# Designing a Three-Helix Minibinder Against a Mur Ligase Domain

The target is a Mur ligase C-terminal domain-containing protein from an uncultured bacterium, and the sequence used here may be just one domain of it. Mur ligases help build the precursors of the bacterial cell wall.

Target sequence: MAAIGAVFAWGLSPLEIKKALPQLKGVAHRLEFVREFKGVKYYNDTAATIPDAAISALGSFEKSIVLIAGGSDKNLDFSAFASQICDKANHLILLKGDATNKLLDKIRKCGEESFVNSIEVVDSMESAVLAAKKIAEVNSVVLLSPGAASFGLFANEFDRGDKFRDAVKKLK

The binder is an 83-residue minibinder with three helices.

Starting design: QPPNIYDLNDPEERRKALLFMHERRVILRALYGENKDNPDIRRRLVELRAELDELYESYAGRPFDEKEVERFLAEKLEEILAQ

Here is the predicted structure of the unmutated complex.
């Protein structure tokens, strides 16, 4: 978000960080709108490296959602995130990794058979965005909100977010 | 126990500590985005992001301390952004 970057450009103290944090709460202040392409809005929430962050992002949209999620596990509990995916996501694309394996195990227990059978596991962000483009309907949202760590496929979540943005901007 | 200190052996307190760390990583991601034209600053922000994980791991066997994390982050960011 441009506003927070401007606040921190002048140097930071513990007090300045403390003052800025209330303004950073909530999903809206961390979501990056990347592009609207053929009636589909693409949002980058790569900062969602834990399940609770992705649950918040998933709950913030009222439109049909194509969720890109999953990745690497740092010994976290994915039960609540899996439940919210079953409840809120219209389509799911998963990034390869051990968090994805945990998510799939939980989702198979709560998801309808057609939803579960349609889940695509991919090994790159390019493949994830192409899969999302193929399945996304007009007036829906493609949301990257992994709820998981990025190591394995990416150097870090910044790299993960950069790759999402690049892939989305290249869509034709 | 003071409200800024967490016992990471308690699952709910560990969840709160993870959220606290997540919020600080959001700050680093925003600064990373604001410095797209300064690759040296971006590289140092990536390094600080990794150091933040190392700091979190250092709380294995001792209480998690919000103030220590905030002080560490502020001092590092002041150094990075003072250029």
């Amino acid at each position: 978000m441009a506003a927070i970057g401007a606040v921190f450009a002048w140097g930071l103290s513990p007090l300045e960080i403390k003052k800025a944090l209330p303004q950073l709460k909530g999903v809206a202040h961390r979501l990056e709108f990347v592009r609207e392409f053929k009636g589909v809005k693409y949002y980058n929430d790569t900062a969602a490296t834990i399940p609770d962050a992705a649950i918040s992002a998933l709950g913030s949209f009222e439109k049909s959602i194509v969720l890109i999620a999953g990745g690497s596990d740092k010994n976290l509990d994915f039960s609540a995130f899996a439940s919210q995916i079953c409840d809120k996501a219209n389509h799911l694309i998963l990034l390869k990794g051990d968090a994805t394996n945990k998510l799939l195990d939980k989702i198979r227990k709560c998801g309808e058979e057609s939803f579960v059978n349609s889940i695509e596991v991919v090994d790159s962000m390019e493949s994830a965005v192409l899969a999302a483009k193929k399945i996304a309907e007009v007036n829906s949202v493609v949301l990257l909100s992994p709820g998981a760590a990025s190591f394995g496929l990416f150097a870090n979540e910044f790299d993960r977010g950069d790759k999402f943005r690049d892939a989305v901007k290249k869509l034709k | 126990q003071p409200p800024n200190i967490y016992d990471l052996n308690d699952p709910e307190e560990r969840r709160k500590a993870l959220l606290f760390m997540h919020e600080r990583r959001v700050i680093l991601r925003a600064l990373y985005g604001e410095n797209k034209d300064n690759p040296d600053i971006r590289r140092r922000l990536v390094e600080l992001r990794a150091e933040l994980d190392e700091l979190y791991e250092s709380y294995a066997g001792r209480p998690f301390d919000e103030k220590e994390v905030e002080r560490f982050l502020a001092e590092k960011l002041e150094e990075i952004l003072a250029q």

Every structure and every ranking below was computed; none was measured in a laboratory.

In the starting model, helix 1 did most of the work, lying across several patches of the target. Its Arg15 formed a salt bridge with the target's Asp52, His22 sat by Ile50 and Ala53, Ile27 and Leu31 met greasy residues including Phe8 and Leu24, and Tyr32 hydrogen-bonded to Asp162. Helix 2 added charged contacts, among them Asp53 with Lys74. Helix 3 made only one steady contact, from Ala74 to Pro14.

Each round applied one or more mutations to the template, the best design so far. A set that ranked better became part of the template; any other was dropped.

## Round 1: Helices 1 and 3

The first set was Arg24Met + Arg29Val on helix 1 and Ala74Val + Glu78Ala on helix 3. Together they ranked better than the starting design and were carried forward.

Arg29 had paired with the target's Glu32 and touched Thr46 and Phe158, but it also sat near Arg165, a like charge. Val29 gave up the salt bridge and rested on Ala47 and Phe158. On helix 3, Val74 reached Pro14, Ile17, Lys18 and Leu21, where Ala74 had met only Pro14. Ala78 also met Pro14, while Glu78 had touched nothing steadily. Residue 24 made only slight contact either way. The wider nonpolar contact probably helped, though the four mutations cannot be separated.

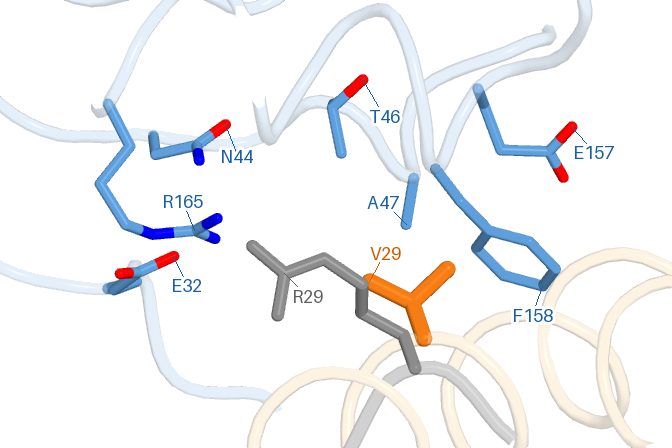
Arg29Val, with the old side chain in gray, the new one in orange and target residues, including Ala47, Glu157 and Phe158, in blue. These views use one predicted model apiece and draw its polar contacts as dashes; a bond that most other predictions lack is treated as absent in the text.

## Round 2: Three nonpolar side chains

Next came Leu19Ile on helix 1, Asn35Leu in the loop after it, and Leu73Phe on helix 3. This set also ranked better than the template, and all three mutations were kept.

Residue 19 stayed against the target's Asp52 after the swap, and residue 35 had no steady target contact before or after. The clearest local change was at residue 73: leucine had touched nothing steadily, while Phe73 met Leu21. Nearby, Glu70 now lay against Lys18 and Glu75 against Pro14. The larger aromatic ring may explain the new contact with Leu21, but the gain belongs to the set.

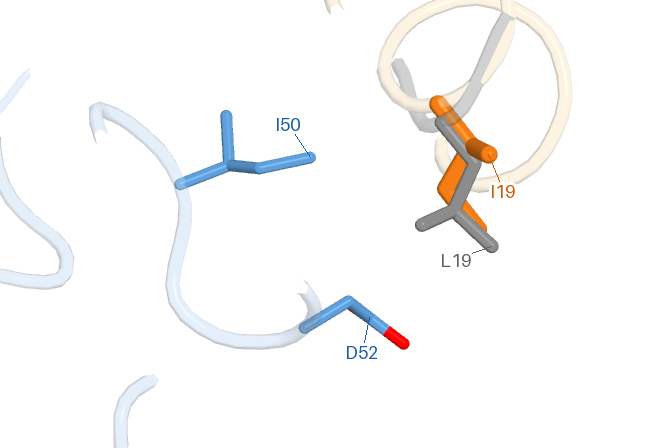
Leu19Ile beside the target's Ile50 and Asp52.

## Round 3: Charge changes on helix 1

This round tried Arg14Met + Arg25Glu + Glu34Asn on helix 1 with Ala78Lys on helix 3. It ranked far worse, so the template stood.

The binder shifted in its predicted position. Arg25 had hydrogen-bonded to the target's Thr49; Glu25 kept that bond but came close to Glu157, another negative charge. Lys78 lost the contact with Pro14 and only grazed Phe8. Residues 14 and 34 had made only faint contacts to begin with. Repulsion between Glu25 and Glu157 is a plausible part of the trouble, but with four mutations and a moved binder, no single cause can be named.

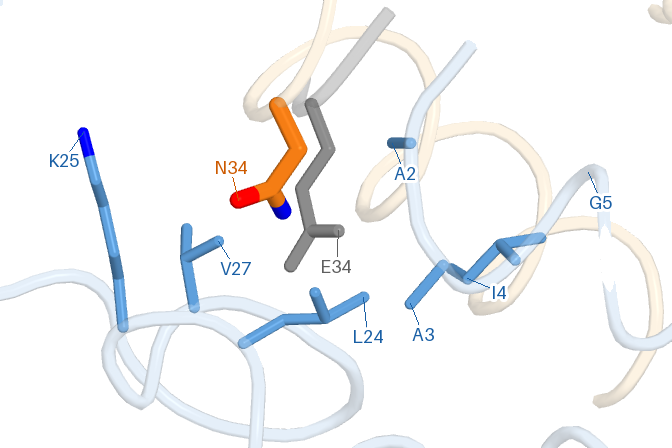
Glu34Asn near the target's Ile4, Leu24, Lys25 and Val27.

## Round 4: Glycine, phenylalanine and two acids

Glu23Asp + Val29Gly + Leu31Phe on helix 1 were joined by Asp53Asn on helix 2. The combination ranked far worse and was dropped.

Asp23 held on to Lys25 and His29 and even formed a salt bridge with Lys25. Phe31 still met Ile4 and Leu24, trading Phe8 for Ala9. The losses lay elsewhere: Gly29 gave up Ala47 and nearly all of Phe158, and Asn53 replaced a salt bridge to Lys74 with a hydrogen bond. Glycine has no side chain to fill the space valine had occupied, which may have contributed, but the set does not isolate it.

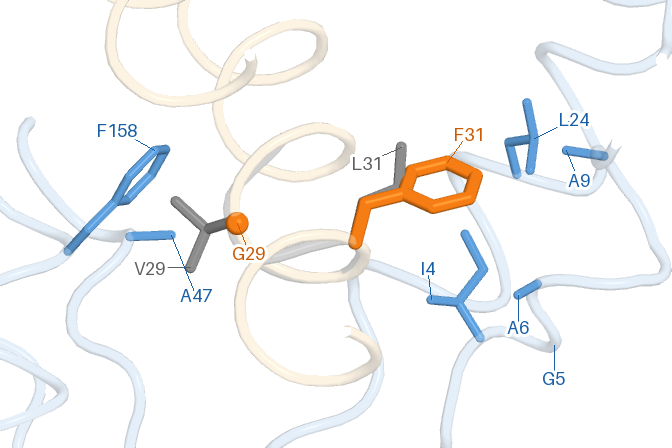
Leu31Phe and Val29Gly, with the target's Ile4, Ala9, Leu24, Ala47 and Phe158.

## Round 5: The last residue

Gln83Ile changed the binder's final residue, in the loop at its end. It ranked about the same as the template and was not adopted.

Gln83 had only brushed the target's Ala9, and Ile83 had no steady contact at all. With so little interface at stake, a near-neutral result is unsurprising.

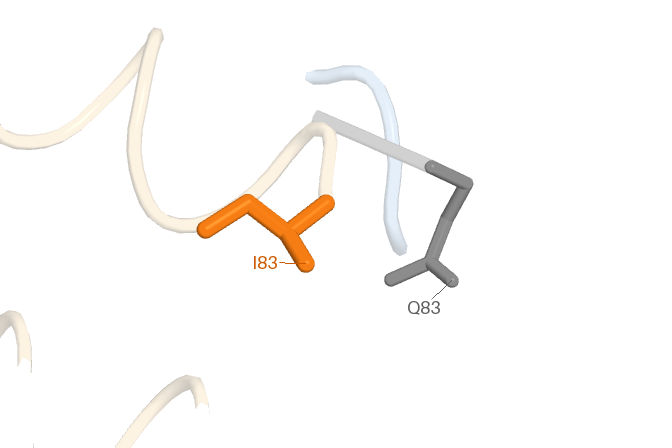
Gln83Ile, with the old binder laid onto the new pose and no target residue close enough to be drawn.

## Round 6: One acid for another

Asp40Glu, on helix 2, lengthened an acidic side chain without changing its charge. The result was again about level with the template, which stayed in place.

Neither Asp40 nor Glu40 met the target. Two contacts did vanish elsewhere: Val26 with His29, and the salt bridge between Arg42 and Asp162. Losing them in the model cost little here, a caution against reading too much into any single contact.

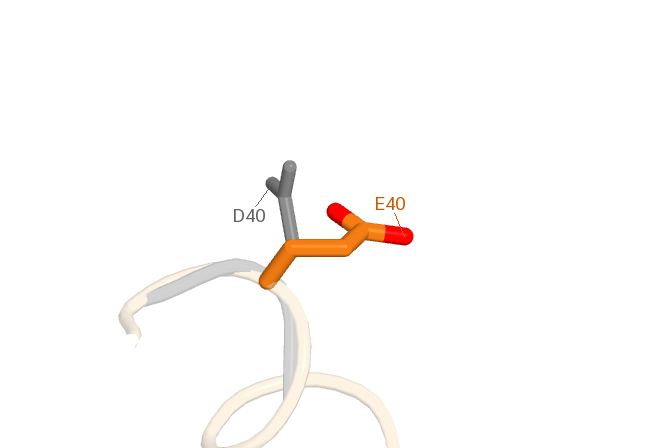
Asp40Glu, with no target residue close enough to be drawn.

## Round 7: A polar group on helix 1

Ile27Thr stood alone, replacing a greasy side chain in helix 1 with a smaller, more polar one. It is expected to hurt binding: the design ranked worse, and Ile27 was retained.

Ile27 had rested on the target's Leu24 and Lys25, and Thr27 kept only Leu24. The Arg42 salt bridge with Asp162 also disappeared, but it had done so in the previous round with little effect. The reduced nonpolar surface at residue 27 is therefore the likelier reason.

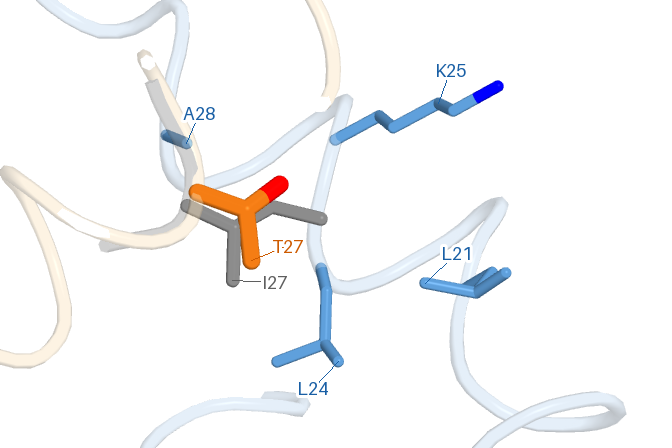
Ile27Thr near the target's Leu21, Leu24, Lys25 and Ala28.

## Round 8: Proline within a helix

Glu23Pro put a proline into helix 1. The change made little difference to the ranking, and the template was left alone.

Glu23 had contacted the target's Lys25 and His29, with a hydrogen bond to the latter. Pro23 lost both and touched Leu24 instead. His22 moved its hydrogen bond from the backbone of Ala47 to that of Ala28, and Arg25 lost its bond to Thr49. Proline usually disrupts helices, so a clear penalty might have been expected; these contacts do not explain why none appeared.

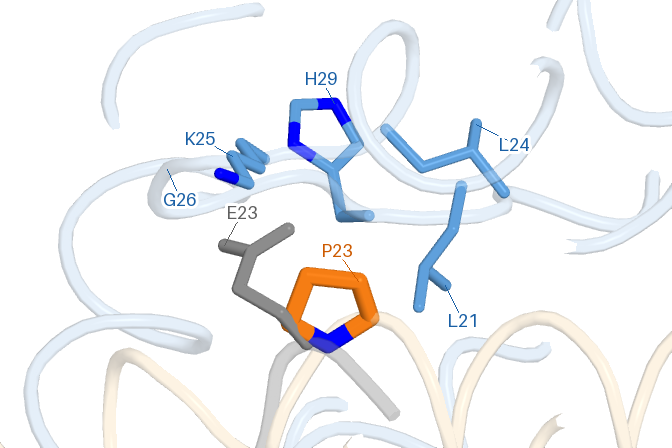
Glu23Pro near the target's Leu24, Lys25 and His29.

## Round 9: Tryptophan at residue 29

Val29Trp on helix 1 came with Arg49Ile on helix 2 and Phe73Val on helix 3. The trio ranked worse than the template and went no further.

Trp29 actually gained contacts, touching Thr46 and Gly161 as well as Ala47 and Phe158. Ile49 kept Phe158 but lost the salt bridge with Glu157, along with the nearby like charge of Lys74. Val73 no longer reached Leu21, perhaps because it is smaller than phenylalanine. More contact at one residue did not rescue the set, and the share of each mutation is unknown.

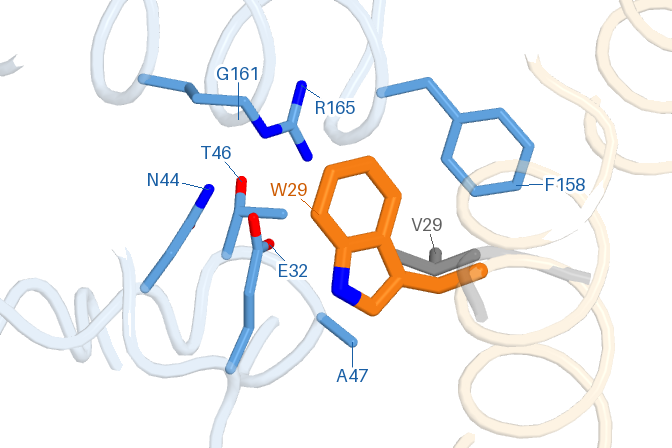
Val29Trp among the target's Thr46, Ala47, Phe158 and Gly161.

## Round 10: Three changes along helix 1

Here Ile27Val + Ala30Trp + Tyr32Leu were tried together. They are expected to hurt binding badly; the design ranked far worse, and none was kept.

Val27 preserved the contacts with Leu24 and Lys25. Trp30 added Ile4 and Val27 to the existing contact with Ala28. Leu32 still met Phe158 but lost Asp162, including the hydrogen bond, which leucine's nonpolar side chain cannot replace. That loss, or the bulk of Trp30, could have mattered, but the round does not tell them apart.

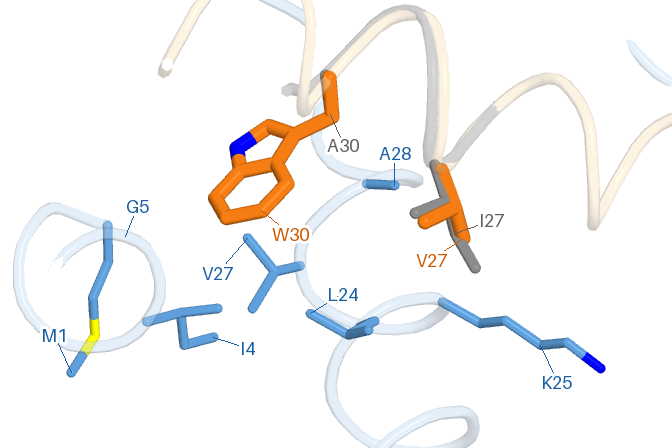
Ala30Trp and Ile27Val near the target's Ile4, Leu24, Lys25, Val27 and Ala28.

## Round 11: Changes on all three helices

The mutations were Glu34Pro on helix 1, Leu45Phe on helix 2, and Val74Ile + Ala78Lys on helix 3. This set ranked far worse, leaving the template unchanged.

The binder's position shifted again. Ile74 kept Pro14 but lost Ile17, Lys18 and Leu21, even though isoleucine is larger than valine. Lys78 lost Pro14 and merely grazed Gly11. Residue 45 touched Phe158 only lightly before and after, and Pro34 lost Glu34's faint contacts. The shift may account for the losses on helix 3, but what caused it is unclear.

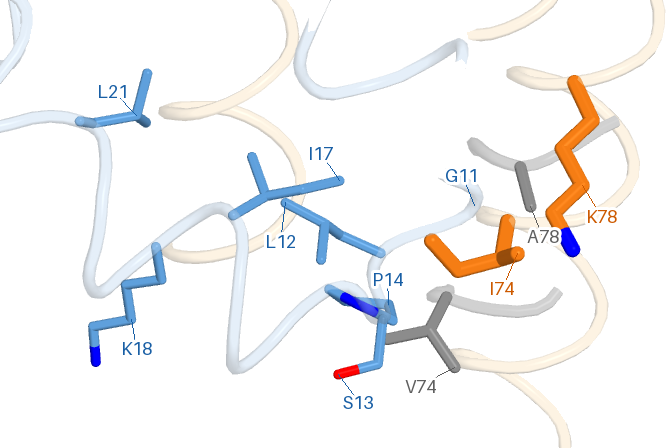
Val74Ile and Ala78Lys near the target's Gly11, Pro14, Ile17, Lys18 and Leu21.

## Round 12: Reversed charges on helix 3

Ile19Met + Ala30Ile on helix 1 were paired with Glu70Arg + Glu75Lys on helix 3. The outcome was a far worse ranking, and all four were discarded.

Glu70 had formed a salt bridge with the target's Lys18 and touched Leu21. Arg70 lost both and sat near Lys25, another positive charge. Lys75 lost Glu75's contact with Pro14, and Ile30 lost Ala28. Met19, by contrast, stayed on Asp52. Like-charge repulsion at residue 70 is a reasonable suspect, though not one this set can single out.

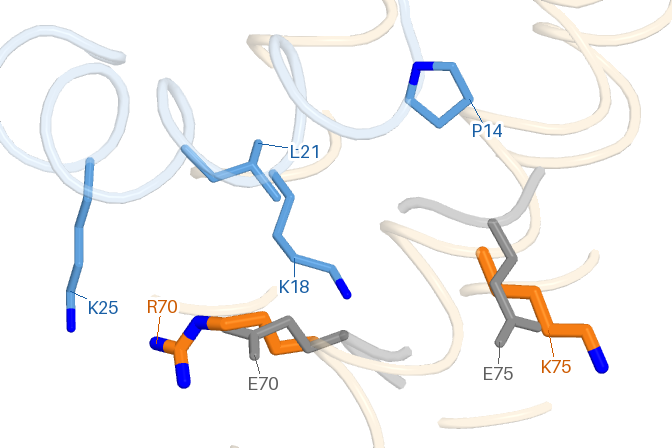
Glu70Arg and Glu75Lys near the target's Pro14, Lys18, Leu21 and Lys25.

## Round 13: Arginine at residue 77

Leu77Arg was tested by itself on helix 3. It ranked far worse, so Leu77 stayed.

Leu77 had rested on the target's Ile17. Arg77 left it for Phe8 and hydrogen-bonded to the backbone of Leu12, while the whole binder shifted. The new bond did not make up for the change. A likely reason is that a long, charged side chain suits this nonpolar spot poorly.

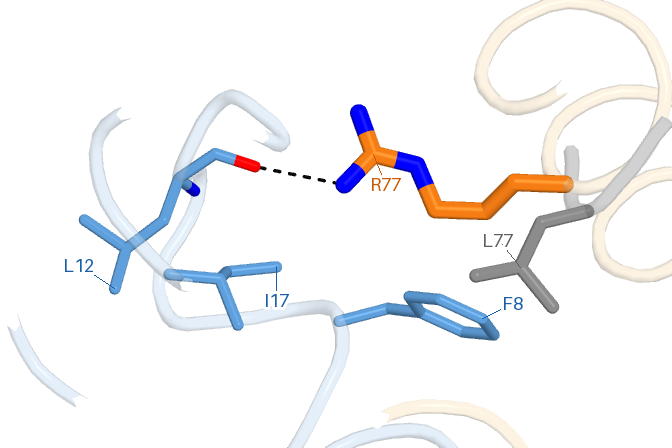
Leu77Arg, with the old binder laid onto the new pose, near the target's Phe8, Leu12 and Ile17.

## Round 14: Glycine on helix 2

Arg49Gly removed an entire side chain from helix 2. It is expected to help: the design ranked better and became the new template.

Arg49 had touched Glu157 and Phe158 and formed a salt bridge with Glu157, but it also sat close to the like-charged Lys74. Gly49 had no steady contact. Meanwhile, the binder's Arg25 came to rest on Thr49 and Glu157, and Leu18 on Ile50. Relief from the positive charge of Lys74 may explain the gain, although the contacts do not prove it.

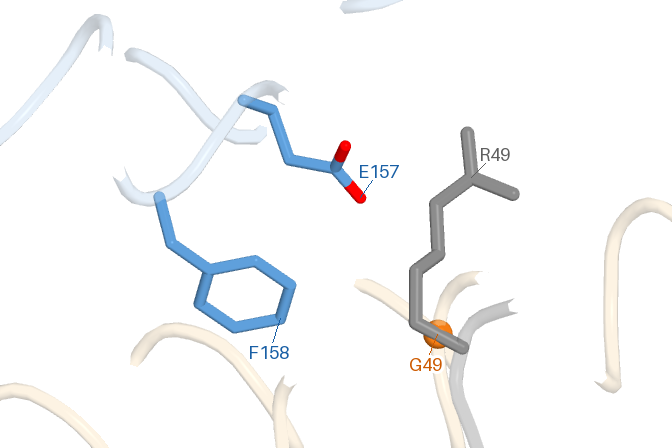
Arg49Gly beside the target's Glu157 and Phe158.

## Round 15: Phenylalanine, lysine and serine

Val26Phe on helix 1 was combined with Glu70Lys + Leu77Ser on helix 3. The set ranked far worse and was rejected.

Val26 had rested on the target's Ala28 and His29; Phe26 made only faint contacts around them. Lys70 lost the salt bridge with Lys18, now facing it with a matching charge, and Ser77 lost Ile17. Each change removed something, so the damage cannot be assigned to one of them.

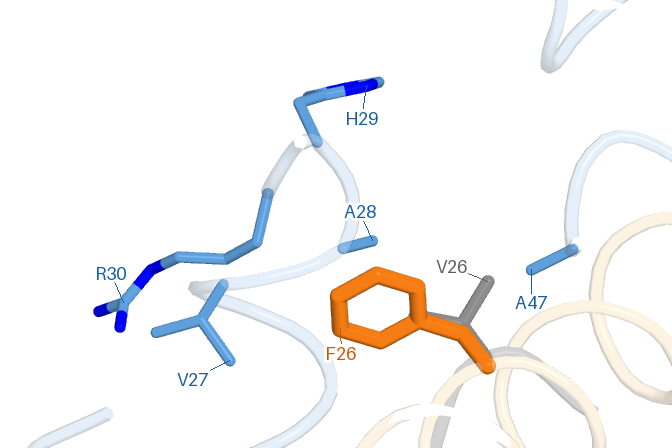
Val26Phe near the target's Val27, Ala28, His29, Arg30 and Ala47.

## The final design

The best design was the template from round 14. It carries Leu19Ile, Arg24Met, Arg29Val, Asn35Leu, Arg49Gly, Leu73Phe, Ala74Val and Glu78Ala, and it ranked far better than the starting design.

Final design: QPPNIYDLNDPEERRKALIFMHEMRVILVALYGELKDNPDIRRRLVELGAELDELYESYAGRPFDEKEVERFFVEKLAEILAQ

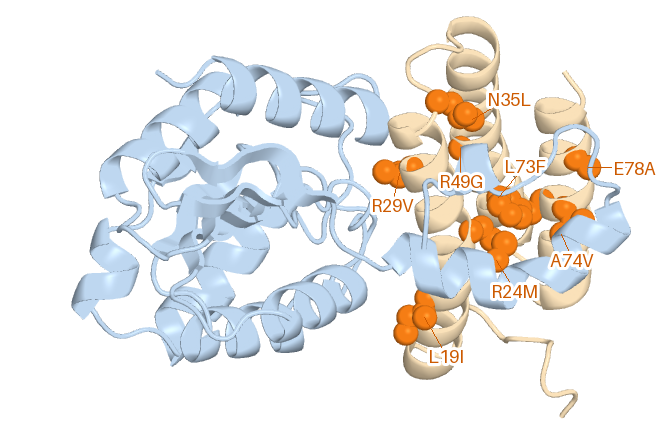
The whole final complex, with the target in pale blue, the binder in pale orange and the side chains that differ from the start as orange spheres.

## What this target wants from a binder

The predictions favor a nonpolar face on helix 3 against the target's Pro14, Ile17 and Leu21. Leucine at residue 77 has the firmest support: arginine alone ranked far worse, and serine failed within a set. Phe73, Val74 and Ala78 fit the same pattern, but only sets of mutations tested them. Lysine at 78 appeared in two sets that ranked far worse. Beside this face, residue 70 seems best left acidic to pair with Lys18, since both positive replacements fell in losing sets.

On helix 1, residue 27 favors a greasy side chain against Leu24 and Lys25; threonine alone ranked worse. Valine at 29 suits Ala47 and Phe158 in the model, while glycine and tryptophan there both belonged to losing sets. Small Ala30 and hydrogen-bonding Tyr32 also look worth keeping, with the same doubt. Arg15 with Asp52, Arg25 with Glu157, and Asp53 with Lys74 place opposite charges together, though none of these pairs was tested alone.

What to avoid is a charge facing its like, or a polar group on the nonpolar patches. Removing Arg49 from near Lys74 was favored on its own, even at the cost of a salt bridge. Residues 23, 40 and 83 tolerated the single changes tried, so they are expected to matter less than the nonpolar positions on helices 1 and 3.